The target was the COX assembly mitochondrial protein from Scleractinia.

Target sequence: MADVDADVLKDWMHQKAKLNCNSLVQAFLDCAQDRTISLAWTCRPEHKAMKQCMEGFYRRANFTKYRQEYLRTVKSK

Starting antibody Fv, numbered sequentially along each chain: VH: QVQLLESGAELARPGASVKLSCKASGYTLTSKDIQWVRQRPGQGLEWIGAIVLDVGEIRYSQKFKGKATLTADTSSSTASMQLSSLASEDSAVYYCARSYGQREYWGQGTSVTVSS VL: DIQMTQSPSSLSASLGGKVTITCKANQDIENNLAWYQHKPGKGPRLLIYYSSMLQSGISSRFSGSGSGRDYSFSISNLEPEDAATYYCLQQFDKSNTFGGGTKLEIK

All structures and outcomes described here were computed rather than measured.

## Mutant 1

When heavy D33I and R103K were applied, predicted binding weakened. In CDR-H1, heavy D33 had hydrogen-bonded to the backbone of target T36, I37 and S38, which an isoleucine side chain cannot do. Heavy R103 had only grazed the target. No reliable pose emerged, so the cause remained uncertain.

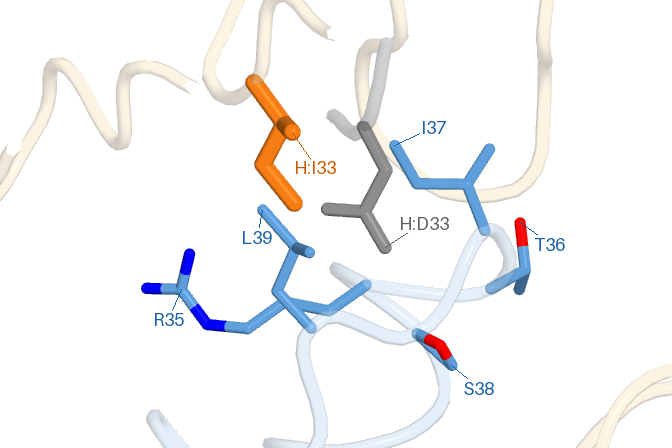
Heavy D33I near target T36, I37 and S38, with the old side chain gray, the new one orange and target residues blue. Here and below, any dashes link polar atoms that lie close in one sampled model; the discussion ignores those that don't recur across predictions.

## Mutant 2

For heavy D54N with light F92I, the binding outlook was likely negative. Asparagine removed the charge that had paired heavy D54 with target R35, while light F92 had bonded to target R44 through its backbone. Without a dependable model of the complex, neither mutation could be singled out.

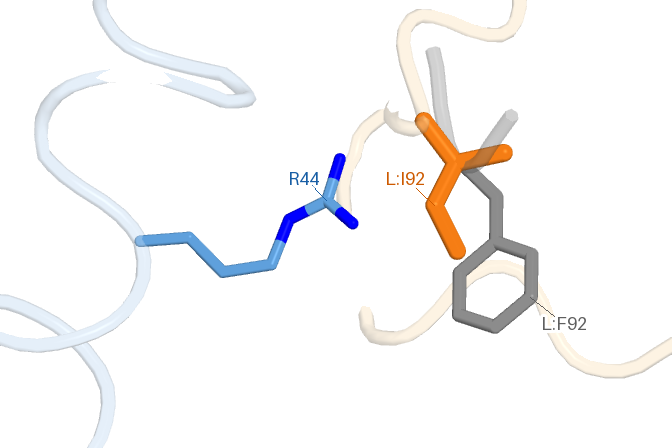
Light F92I near target R44, overlaid on the parent's pose.

## Mutant 3

Heavy A50Y with light N32K and Y50G was predicted to be detrimental. Light Y50 had rested against target F28, L39 and H47, and glycine removed its ring. Lysine may have been repelled by target R44, the hydrogen-bond partner of light N32, but the pose was too uncertain to tell.

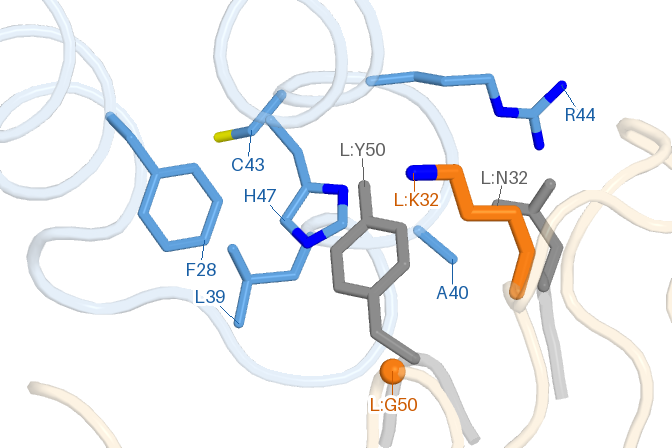
Light Y50G and N32K near target F28, L39, R44 and H47, overlaid on the parent's pose.

## Mutant 4

Following heavy Q102M and light F92Y, modelled binding was essentially unaltered. In CDR-H3, methionine traded a hydrogen bond to the backbone of target A32 for nonpolar contact with that residue. Light Y92 kept the main-chain bond to target R44, which needs no particular side chain.

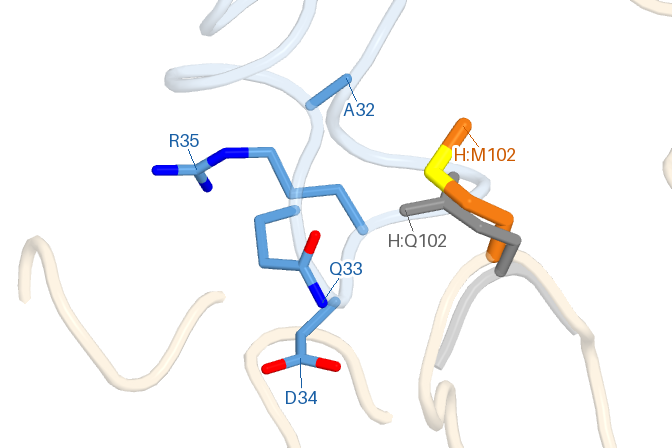
Heavy Q102M beside target A32.

## Mutant 5

Against the parent sequence, heavy D33W with light Y50L lost on predicted affinity. Both mutations removed side-chain groups that had hydrogen-bonded to the target backbone, and tryptophan may also have crowded target T36 to S38. Again, no trustworthy pose was obtained.

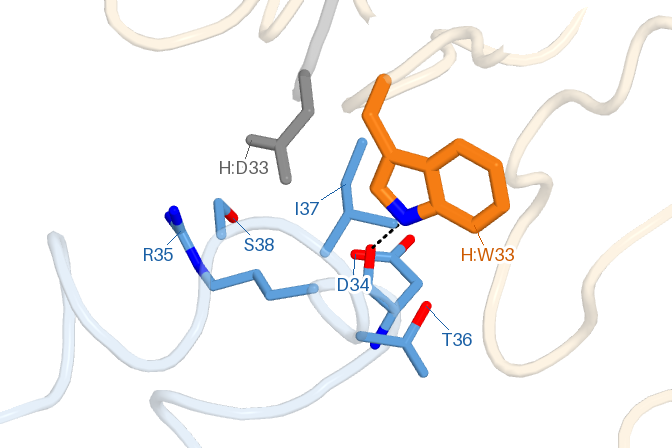
Heavy D33W near target T36, I37 and S38.

## Mutant 6

Introducing light N32L and S52D raised predicted affinity. In CDR-L1, leucine gave up a hydrogen bond to target R44 and settled against target L39, A40 and H47, a largely nonpolar patch. In CDR-L2, aspartate formed a salt bridge with target K18, where serine had made no lasting contact. Either could have helped, and this mutant became the parent sequence.

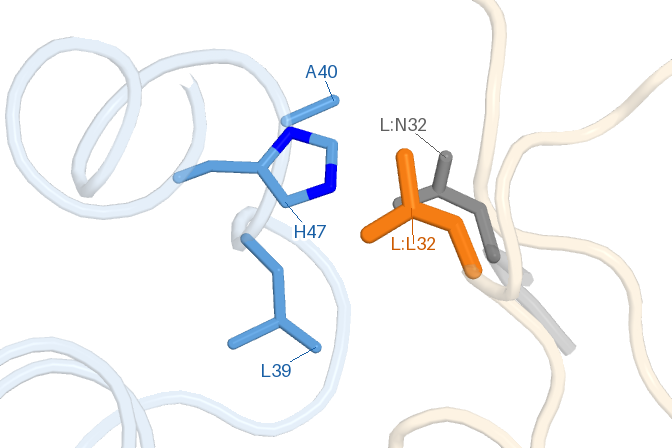
Light N32L beside target L39, A40 and H47, with the old binder overlaid on the new pose.

## Mutant 7

When heavy V55Y and light K94L were applied, expected binding stayed about level. Tyrosine reached target T42, which valine had scarcely touched, and hydrogen-bonded to its backbone. Leucine lay against target W41 as lysine had. The added contact brought no evident benefit.

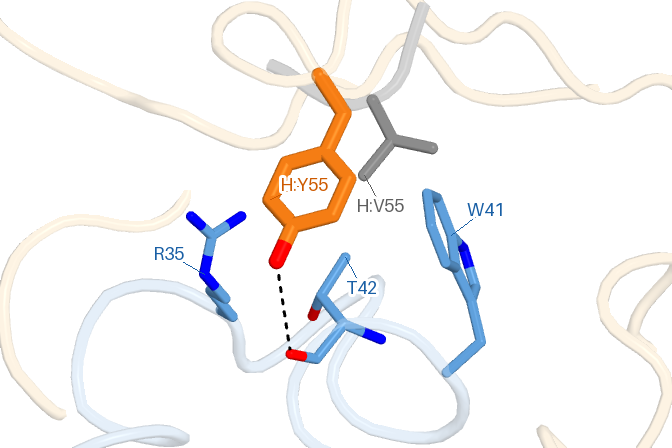
Heavy V55Y near target W41 and T42.

## Mutant 8

The outlook for heavy E104T with light D93L was likely neutral. Threonine preserved glutamate's hydrogen bond to target T36, suggesting that this contact needed no charge. Light position 93 remained at the fringe, near target W41.

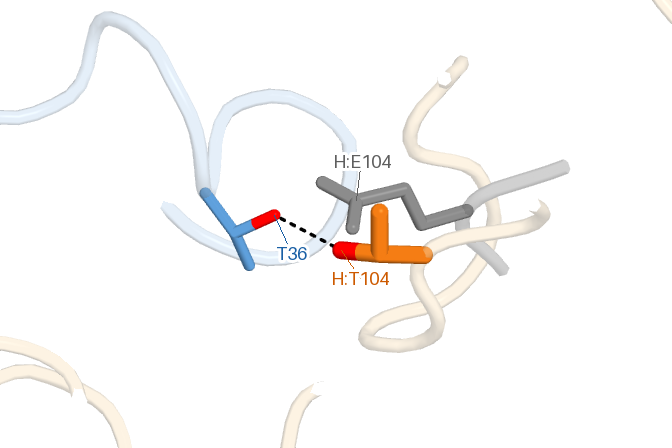
Heavy E104T beside target T36.

## Mutant 9

Heavy V52M, R59W and G101E were together predicted to be neutral. Methionine kept valine's contact with target S38, and tryptophan extended arginine's contact with target W41 to I37 and S38. Heavy E101 bonded through its backbone to target D34, but heavy D33 lost its bond to the target T36 backbone, perhaps offsetting the gains.

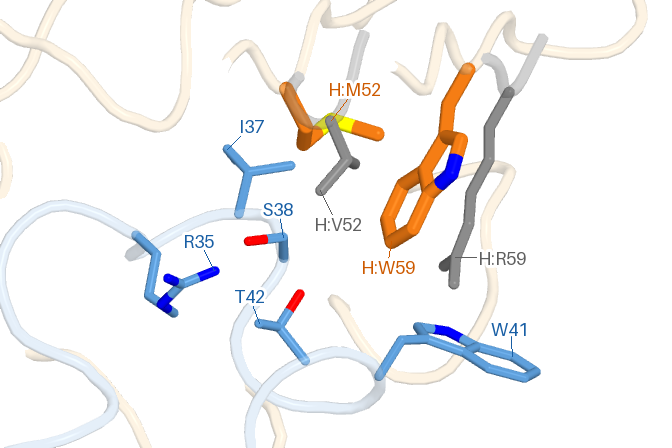
Heavy R59W and V52M near target I37, S38 and W41.

## Mutant 10

Following heavy D54E and light Y49H, computed binding was little changed. Glutamate preserved the salt bridge to target R35, so either acid seemed to serve. Histidine, in the framework, gained contact with target T36 and L39, while heavy D33 again lost its bond to the target T36 backbone.

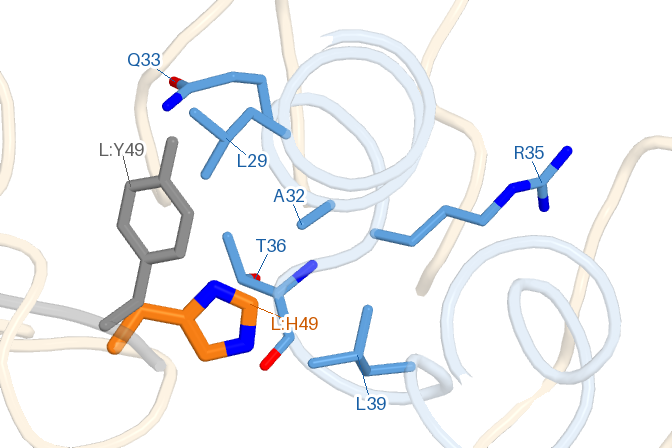
Light Y49H near target T36 and L39.

## Mutant 11

Compared with the parent sequence, light Y50R with K94V fell behind in predicted affinity. Arginine kept tyrosine's hydrogen bond to target H47 but lost contact with target F28 and M50, and valine no longer held target W41. A positive charge may also have been unwelcome near target K51.

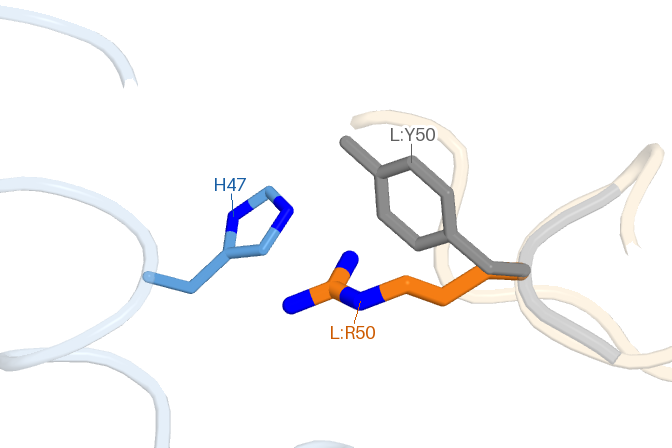
Light Y50R beside target H47, with the old binder overlaid on the new pose.

## Mutant 12

Introducing heavy V52N and G101A increased predicted affinity. In CDR-H2, asparagine lay against target W41, whereas valine had met target S38, and heavy E57 also gained contact with that tryptophan. Alanine only brushed target D34. Heavy D33 lost some backbone bonds, so the contacts did not fully explain the gain. Both mutations entered the parent sequence.

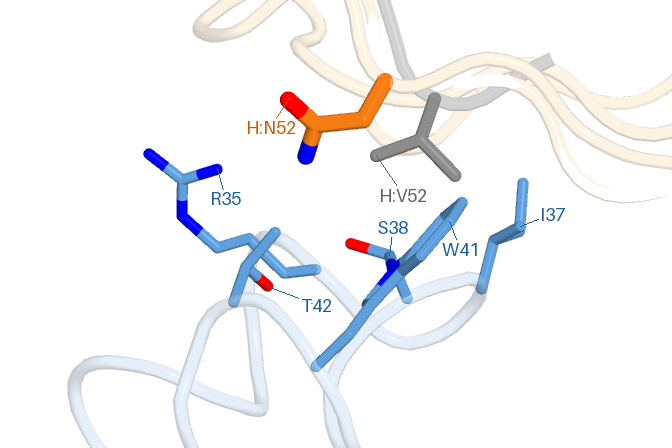
Heavy V52N near target S38 and W41.

## Mutant 13

With heavy A50F and N52Q applied, modelled binding weakened. Phenylalanine reached target I37, S38 and W41, while glutamine left target W41 to hydrogen-bond with target S38 and T42. Heavy E57 and light Y49 lost contacts, suggesting that the added bulk disturbed the surrounding fit.

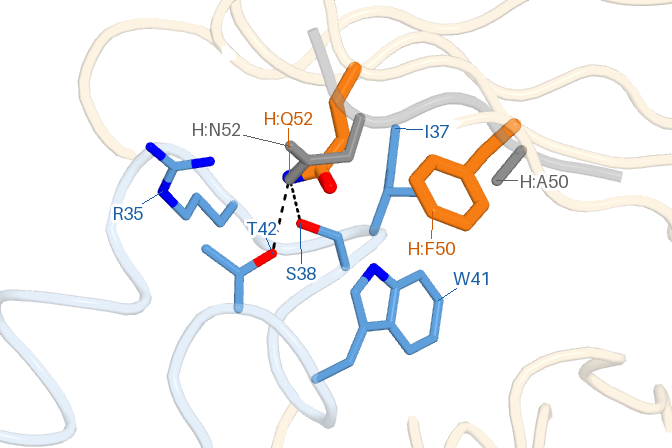
Heavy N52Q and A50F near target I37, S38, W41 and T42.

## Mutant 14

For heavy D33P, R59Q and A101H, the binding outlook was likely unfavorable. Proline touched target I37 but lost aspartate's hydrogen bonds to target S38. Glutamine still met target W41 and histidine remained peripheral, making the loss of aspartate the most plausible cause.

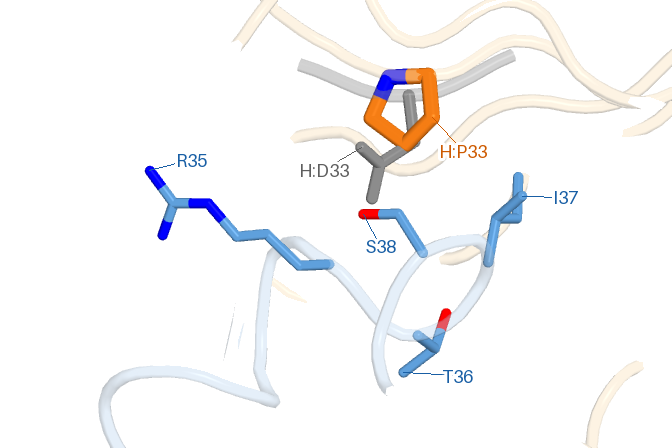
Heavy D33P near target I37 and S38.

## Mutant 15

Heavy R59Y and S99N with light Q91G were predicted to be strongly detrimental. Glycine removed the CDR-L3 glutamine's hydrogen bond to the target T36 backbone. Heavy Y59 met target L39 and W41, and heavy N99 pressed against target D34, but the pose shifted. Heavy D33 lost its packing on target I37, and heavy N52 and E57 left target W41.

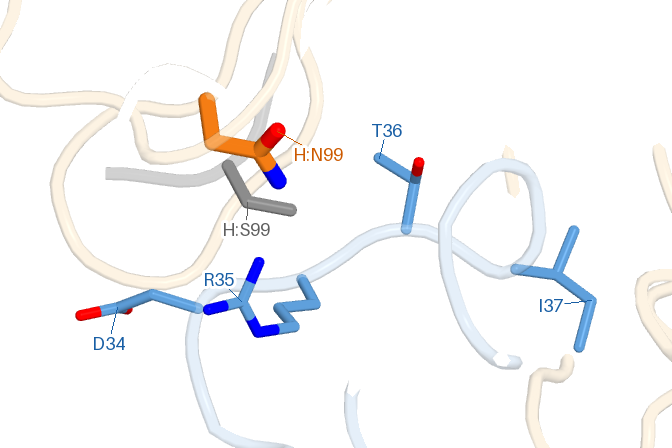
Heavy S99N near target D34, R35 and T36.

## Mutant 16

Following heavy A97V and light Y50I, predicted binding was greatly reduced. Isoleucine retained target F28 but lost target H47 and M50, and could not replace tyrosine's hydrogen bond. Heavy V97 made no stable target contact, though its bulk may have altered the base of CDR-H3.

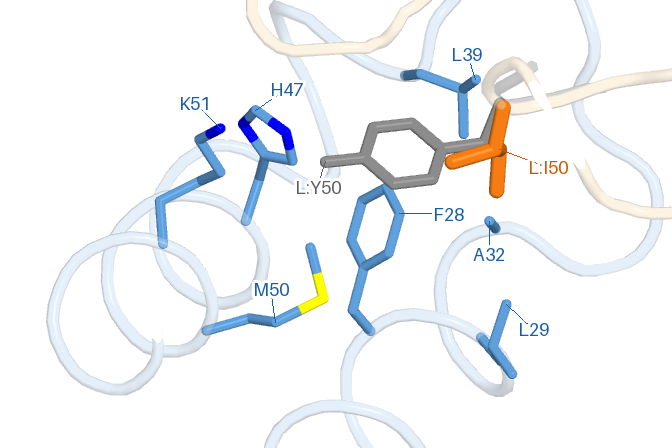
Light Y50I near target F28, H47 and M50.

## Mutant 17

Against the parent sequence, heavy S99A with light N31D and Y50S won on predicted affinity. Light D31 formed a salt bridge with target K51, which asparagine had only skimmed. Light S50 lost target M50 but kept target F28 and the hydrogen bond to H47, adding a bond from its own backbone to target K51. Heavy A99 fitted against target D34 and R35. The ring at light 50 was thus dispensable in this combination, and all three mutations were kept.

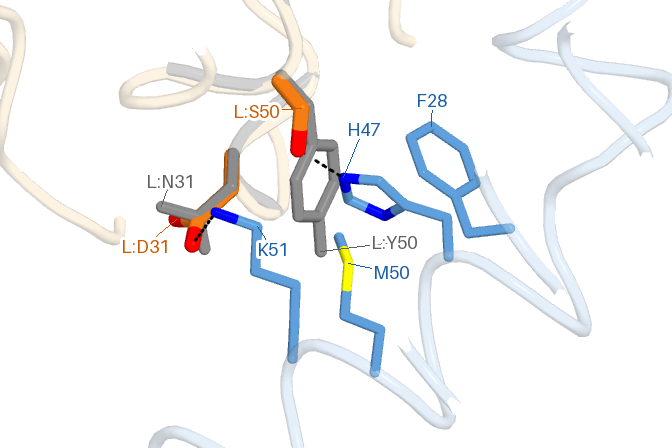
Light Y50S and N31D near target F28, H47 and K51, with the old binder overlaid on the new pose.

## What the predictions favored

The best design combined heavy V52N, S99A and G101A with light N31D, N32L, Y50S and S52D. It had a confidently modelled interface and was predicted to bind far better than the starting antibody.

Final sequence: VH: QVQLLESGAELARPGASVKLSCKASGYTLTSKDIQWVRQRPGQGLEWIGAINLDVGEIRYSQKFKGKATLTADTSSSTASMQLSSLASEDSAVYYCARAYAQREYWGQGTSVTVSS VL: DIQMTQSPSSLSASLGGKVTITCKANQDIEDLLAWYQHKPGKGPRLLIYSSDMLQSGISSRFSGSGSGRDYSFSISNLEPEDAATYYCLQQFDKSNTFGGGTKLEIK

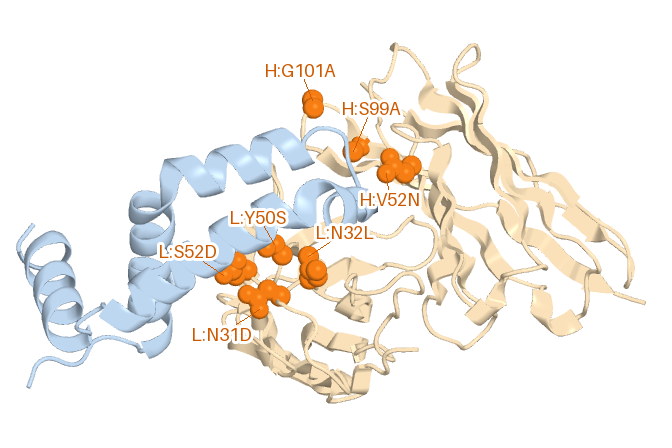
The final complex, with the target pale blue, the binder pale orange and mutated side chains as orange spheres.

Because mutations always came in groups, preferences at single positions remained inferences. On the heavy chain, the predictions favored aspartate at 33 to hydrogen-bond along target T36 to S38, and an acid at 54 opposite target R35. Asparagine suited heavy 52, beside target W41 and T42, and alanine suited heavy 99 and 101, near target D34.

On the light chain, they favored leucine at 32 against target A40 and H47, and aspartates at 31 and 52, both of which finally paired with target K51. Light 50 did best with a hydroxyl-bearing side chain, serine or tyrosine, that touched target F28 and hydrogen-bonded to H47. Light Q91, finally beside target I37, appeared worth retaining.

The predictions disfavored mutants with nonpolar replacements at heavy 33, aromatic bulk at heavy 50, glycine at light 91, positive charge at light 32 or 50, or glycine or aliphatic residues at light 50. Extra contacts alone often brought no predicted gain.